The target was a GAF domain-containing protein from Kineosporia, and its sequence, which may represent one domain of the protein, was: MCLRTAQRLNSPVALVSLVDEEGQALPGVFGLAEPWLTERWTPLTHSFCQHVVTSGAPFVVTNAHDDPLVAKNLAIMDLGVIAYAGVPLLSDGRVVGALCAIDHKPRVWTDEQVAELSVLSAEVSQQLGRLLRAN

The site combined nonpolar strand and helix surfaces with charged and polar residues along their edges. The starting design, a 91-residue minibinder, met it mainly through its third and fourth helices and the loop between them. Its sequence was: MSEEEFKKKLEELLKYVDEKDKEKVKKAGEYLIKVRGPKFSEGEFAKAIDKMKFLVLMFKLTDPEELNEKVLEFILEEGAERYAKIIKKLR

Backbone model:
């Protein structure tokens, strides 16, 4: 999934993030380095995806340094997040995380790219729902 | 909770795993049995199942080449309990 997302968005990074009050778990990863590739988790200080969960809507950033929500977020330095496009992941009608594409340089995300993320996010949400209903 | 009850639940989870990955997921489940002994408390059993659900999700969402043995060992360690916690919140 994350490789497919990165290819369709032409981005170096794509993530599936599940967010709670303590941080984000990353069951889906493409393009992250260690330690994140192994640990599959960050605190909220390193999460842009928390803003998708809070708003319940897409969060789209051309340049993180210019965005008041994330200009001081540690993912800029520690994960190289400069451009970000994230869309909601759903579980039982509740936003629980995001599917996102990330670039290490400023870029404009088109409406078509955000719509593509939304289609892919619906697929991830279905896979999550099937697994959670198992047992 | 018994080892046999865990193996039964593991077999159900394996239905969500691609054939090429089933042996890795099965070995991970057997490792959890080995580390915990033949019986689980109810809380330990539920947590072990939630760890396995997170692992299955990783195989579905991450390219298999990025799921090396180091990542699998980290997910199965006691220190990775926040994955089980987040799955529990979603159930």

All structures and binding outcomes were computed, and nothing was tested in the laboratory. Each variant was built on the running best, initially the starting design, and compared with it.

The first variant changed isoleucine 87 to leucine in the binder's fourth helix, where the old side chain grazed the target's Leu132. The edit was predicted to be neutral and was not kept. Leucine lightly brushed the target's Leu18 and Leu132, so both isomers apparently sat too far out to matter much.

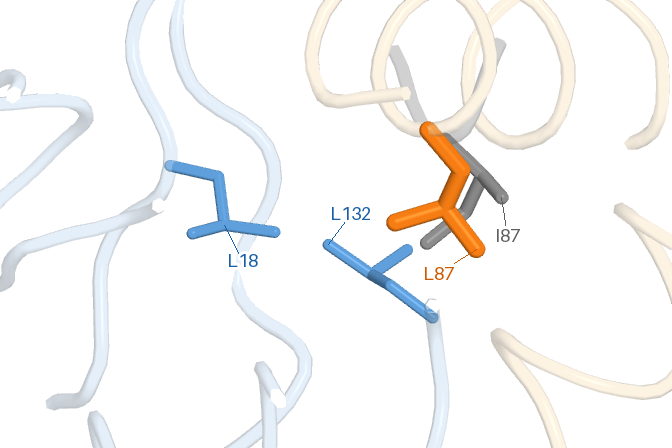
Isoleucine 87 to leucine near the target's Leu18 and Leu132, with the old side chain gray, the new one orange and target residues blue. Each close-up shows one of several predicted models, with close polar atoms joined by dashes; the text counts only contacts that most of the models share.

In the third helix, the next edit was leucine 61 to lysine. The leucine lay against the target's Met1, Val16, Pro27 and Val124 and formed a backbone hydrogen bond with its Cys2. This variant was predicted to bind far worse and was dropped. It could not be placed reliably on the target, probably because burying a charge in this nonpolar pocket was costly.

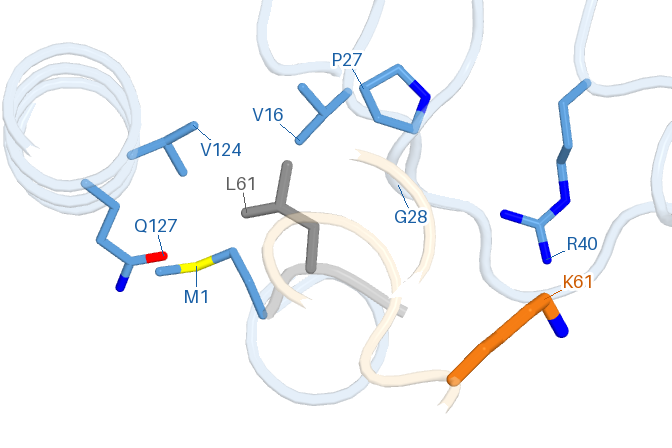
Leucine 61 to lysine, overlaid on the earlier pose, among the target's Met1, Val16, Pro27 and Val124.

One position earlier came lysine 60 to leucine, replacing a side chain that rested on the target's Gln127. The prediction was for better binding, and the variant became the running best. Leucine only skimmed the target's Met1, Gln127 and Leu131, while the binder's Asp18 gained a salt bridge to the target's Arg130. Shedding a charge beside a nonpolar surface may have helped, though such light contacts did not fully explain the gain.

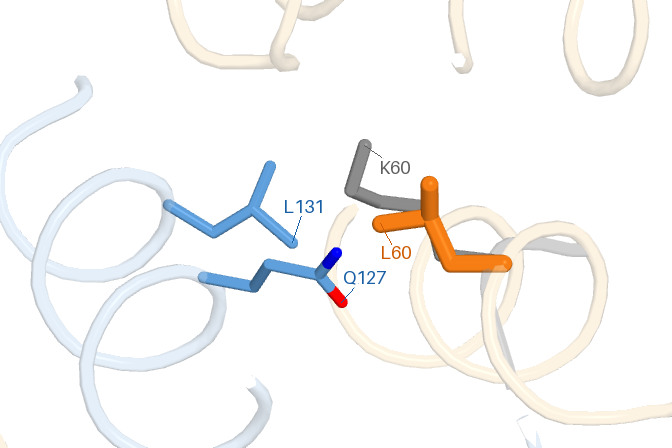
Lysine 60 to leucine beside the target's Gln127 and Leu131.

Another variant changed leucine 61 to isoleucine, again at the residue seated among the target's Met1, Val16, Pro27 and Val124. It was predicted to bind far worse and was set aside. Isoleucine still reached the target's Val16 and Pro27 but lost Met1, Val124 and the backbone bond to Cys2. Being nonpolar was evidently insufficient, and branching close to the backbone probably gave the wrong shape.

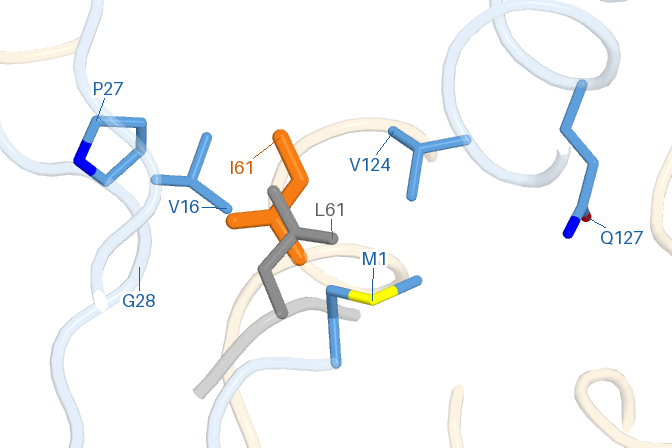
Leucine 61 to isoleucine amid the target's Met1, Val16, Pro27 and Val124.

Threonine 62 to aspartate and glutamate 66 to tryptophan, both in the loop, were then combined with arginine 82 to isoleucine in the fourth helix. The threonine hydrogen-bonded to the target's Arg40 and Pro27 backbone, the glutamate grazed residues including its Leu37, and the arginine lay on its Trp41. Together the edits were predicted to be very harmful, and none was kept. No dependable pose emerged. Aspartate could not donate a hydrogen bond as threonine could, but the blame could not be assigned to any one edit.

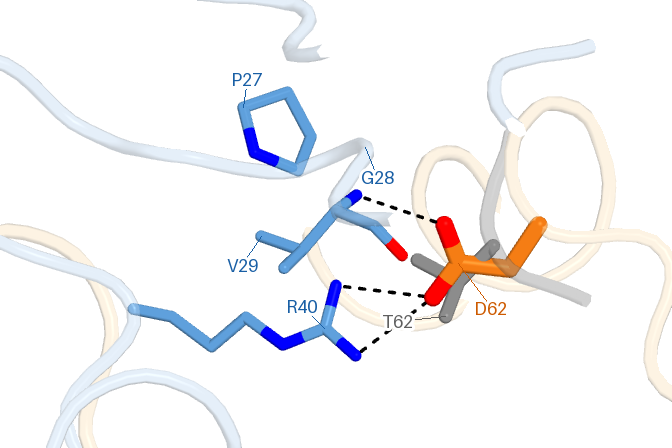
Threonine 62 to aspartate near the target's Pro27, Gly28, Val29 and Arg40.

Threonine 62 to phenylalanine altered that same hydrogen-bonding partner of the target's Pro27 and Arg40, this time alone. Predicted binding was far worse, so the threonine stayed. Phenylalanine lost those bonds, instead touching the target's Pro27, Val124 and Leu128 and bonding backbone to backbone with its Met1. The ring seemed to have moved toward the pocket used by the binder's Leu61, disturbing the pose.

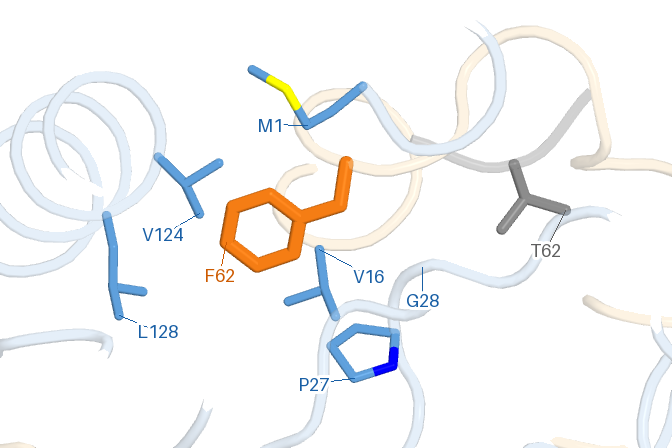
Threonine 62 to phenylalanine, with the old binder overlaid on the new pose, near the target's Met1, Pro27, Val124 and Leu128.

The following variant joined leucine 61 to phenylalanine with two fourth-helix edits, glycine 79 to asparagine and leucine 90 to isoleucine. The binder's Leu61 occupied the pocket by the target's Val16 and Pro27, Gly79 had no lasting contact, and Leu90 nestled against the target's Leu18, Val96, Leu128 and Leu132. The combination was predicted to be helpful and became the running best.

Phenylalanine retained the leucine's contacts and also reached the target's Gln127. Asparagine hydrogen-bonded to the backbone of the target's Glu39, while isoleucine preserved the nonpolar packing and added backbone hydrogen bonds to the target's Ser91 and Arg94. A fuller pocket and extra polar anchoring were both plausible reasons, but no edit was tested alone.

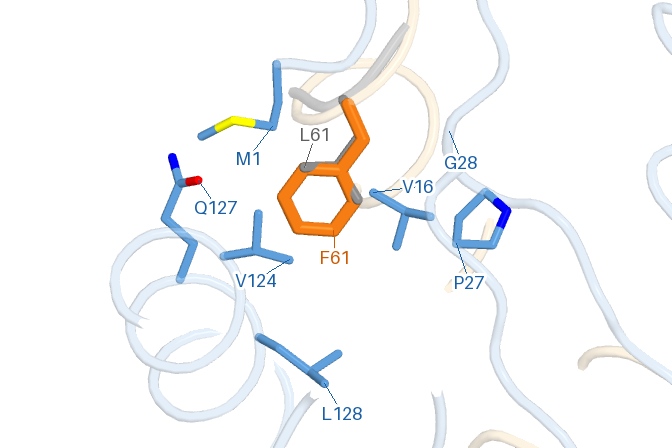
Leucine 61 to phenylalanine among the target's Met1, Val16, Pro27, Val124 and Gln127.

Glutamate 78 to serine changed a fourth-helix residue with no persistent target contact. It was predicted to make little difference and was not adopted. Serine likewise stayed clear of the target. The binder's neighboring Asn79 lost its bond to the target's Glu39, suggesting that this bond was dispensable.

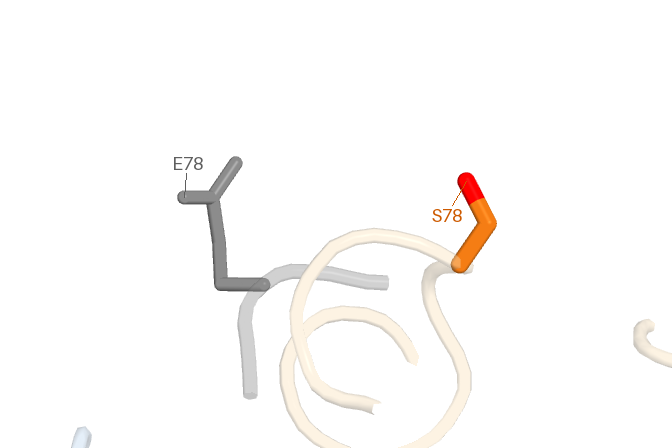
Glutamate 78 to serine, with the old binder overlaid on the new pose and no target residue near enough to show.

Next came phenylalanine 61 to leucine, arginine 82 to lysine and lysine 85 to leucine together. The ring filled the pocket out to the target's Gln127, the arginine rested on its Trp41, and the fourth-helix lysine formed salt bridges with its Glu21 and Glu22. The variant was predicted to bind worse and was discarded. The binder's Leu61 fell short of Gln127, its Lys82 still touched Trp41, and its Leu85 made no stable contact. Reduced pocket filling could have contributed, although the effects were not separable.

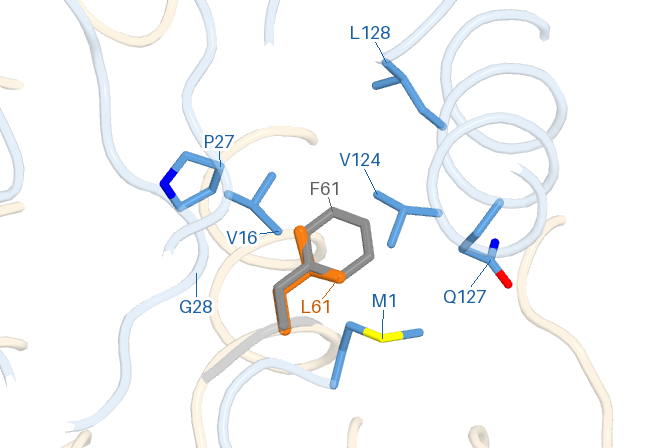
Phenylalanine 61 to leucine by the target's Met1, Val16, Pro27, Val124 and Gln127.

Phenylalanine 74 to lysine replaced a fourth-helix ring lying over the target's Thr38 and Glu39. Predicted binding was about the same, and the running best stood. Lysine kept only the contact with Thr38, so this polar edge apparently did not need an aromatic partner.

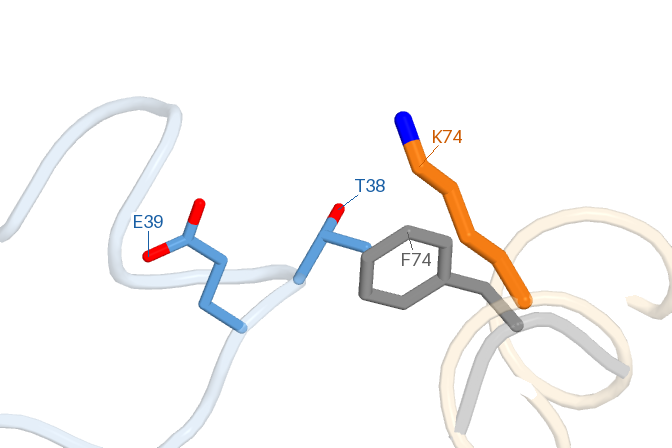
Phenylalanine 74 to lysine beside the target's Thr38 and Glu39.

Further along that helix, isoleucine 86 to phenylalanine altered a residue fitted against the target's Leu18, Asp20 and Ala25. This edit was predicted to be harmful and was not retained. The ring added contacts with the target's Val19 and Gln24, but the binder's Ile90 lost its backbone bond to the target's Arg94. The extra bulk probably nudged the helix out of place.

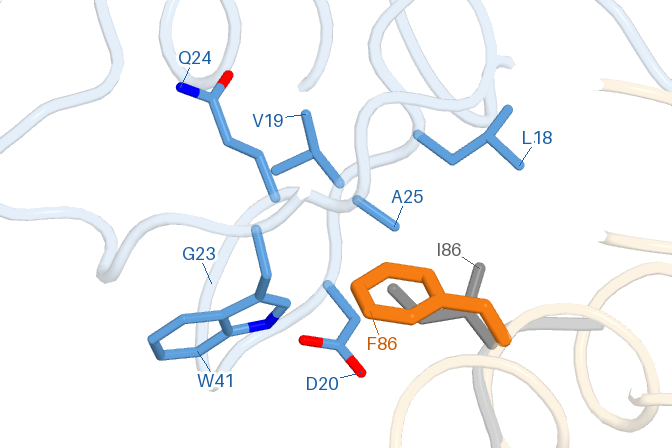
Isoleucine 86 to phenylalanine near the target's Leu18, Val19, Asp20, Gln24 and Ala25.

Lysine 70 to glutamate reversed a fourth-helix charge that had no regular target contact in the running best. The reversal was predicted to be harmless, though it offered no gain and was left out. Glutamate found no partner either, consistent with a position facing solvent.

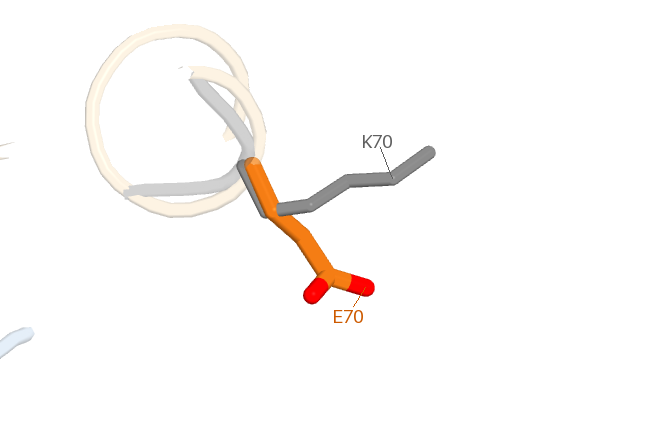
Lysine 70 to glutamate, with no target residue close enough to draw.

Lysine 85 to asparagine changed the residue paired with the target's Glu21 and Glu22. The variant was predicted to bind about as well, and the lysine remained. Asparagine lost those salt bridges, while the binder's Lys89 gained one with the target's Asp20. The original pairs may have been worth little in water, or the new one may have compensated.

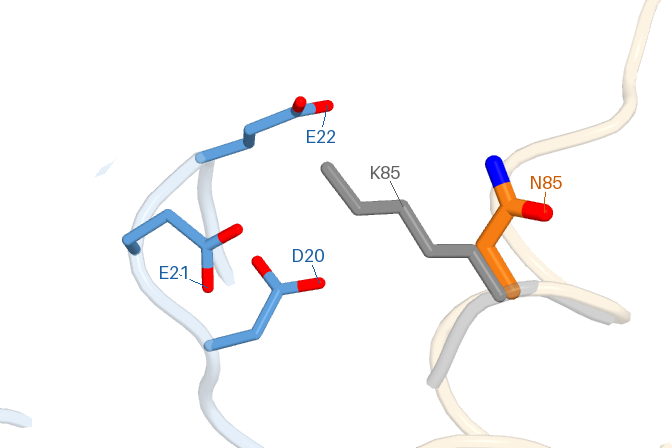
Lysine 85 to asparagine near the target's Asp20, Glu21 and Glu22.

Back in the third helix, leucine 60 to phenylalanine replaced a side chain that just brushed the target's Met1 and Gln127. No real change in binding was predicted, and the edit was not carried forward. The ring settled on the target's Gln127 and Leu131, but several hydrogen bonds elsewhere disappeared. The position seemed to accept either nonpolar residue without rewarding size.

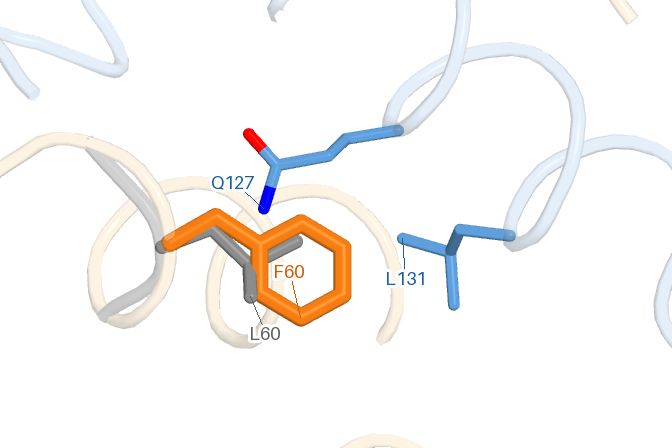
Leucine 60 to phenylalanine against the target's Gln127 and Leu131.

Arginine 82 to alanine shortened the side chain lying on the target's Trp41. Predicted binding was worse, so the arginine was kept. Alanine still touched Trp41, and the contact partners alone did not explain the loss. A methyl group presumably covered less of the ring and could not offer arginine's attraction between a positive charge and an aromatic face.

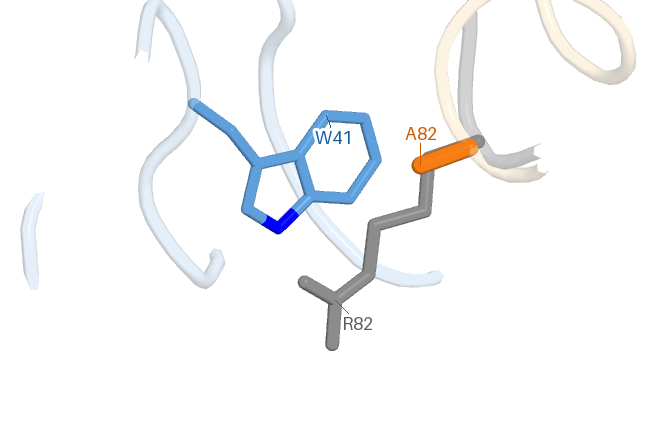
Arginine 82 to alanine beside the target's Trp41.

Isoleucine 86 to tryptophan revisited the residue set against the target's Leu18, Asp20 and Ala25. This variant was predicted to bind far worse and was rejected. Tryptophan lost the target's Leu18 and spread toward its Val19, Gly23 and Gln24. Together with the phenylalanine result, this suggested a tight space in which larger rings fitted progressively less well.

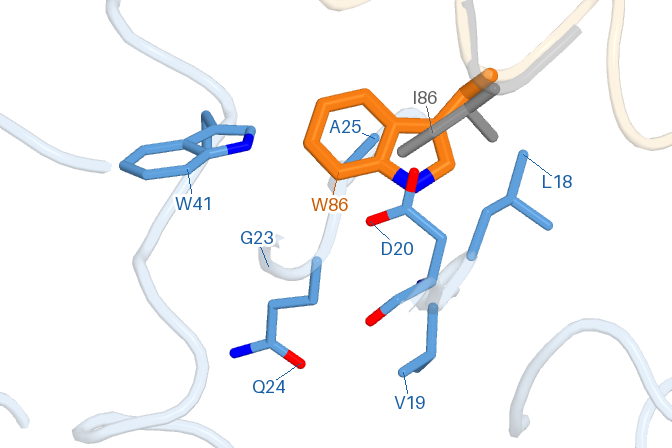
Isoleucine 86 to tryptophan near the target's Leu18, Val19, Asp20, Gly23, Gln24 and Ala25.

The best design overall carried lysine 60 to leucine, leucine 61 to phenylalanine, glycine 79 to asparagine and leucine 90 to isoleucine. It was predicted to bind far better than the start, with a confidently modelled interface. Its sequence was: MSEEEFKKKLEELLKYVDEKDKEKVKKAGEYLIKVRGPKFSEGEFAKAIDKMKFLVLMFLFTDPEELNEKVLEFILEENAERYAKIIKKIR

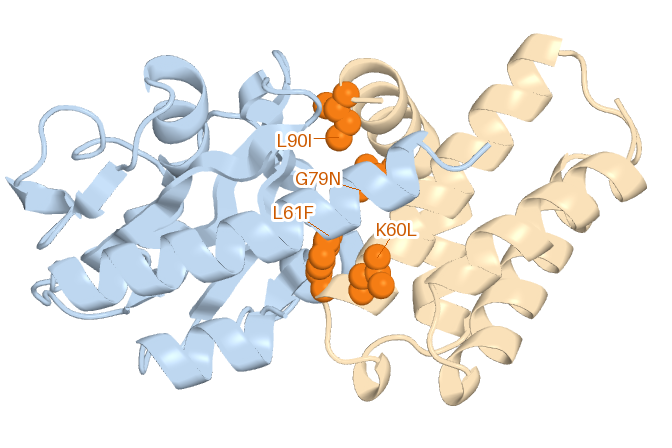
The final complex, with the target pale blue, the binder pale orange and side chains that differ from the start as orange spheres.

The predictions favored a closely fitted nonpolar core. Binder position 61 suited phenylalanine or leucine in the target's Met1, Val16, Pro27 and Val124 pocket, with phenylalanine in the best design. Position 86 favored compact isoleucine against the target's Leu18 and Ala25, and position 90 accommodated isoleucine or leucine by its Val96, Leu128 and Leu132. The binder's Tyr16, Phe54, Leu57, Met58 and Tyr83 also lined the interface but were never varied.

Around that core, the predictions favored a hydrogen-bonding threonine at binder position 62, arginine at 82 over the target's Trp41, and a nonpolar residue at 60. Binder positions 70, 74, 78, 85 and 87 tolerated the single edits tried. The choices to avoid were lysine or isoleucine at 61, phenylalanine at 62, alanine at 82 and large rings at 86, where touching more of the target did not make up for an apparently poorer fit.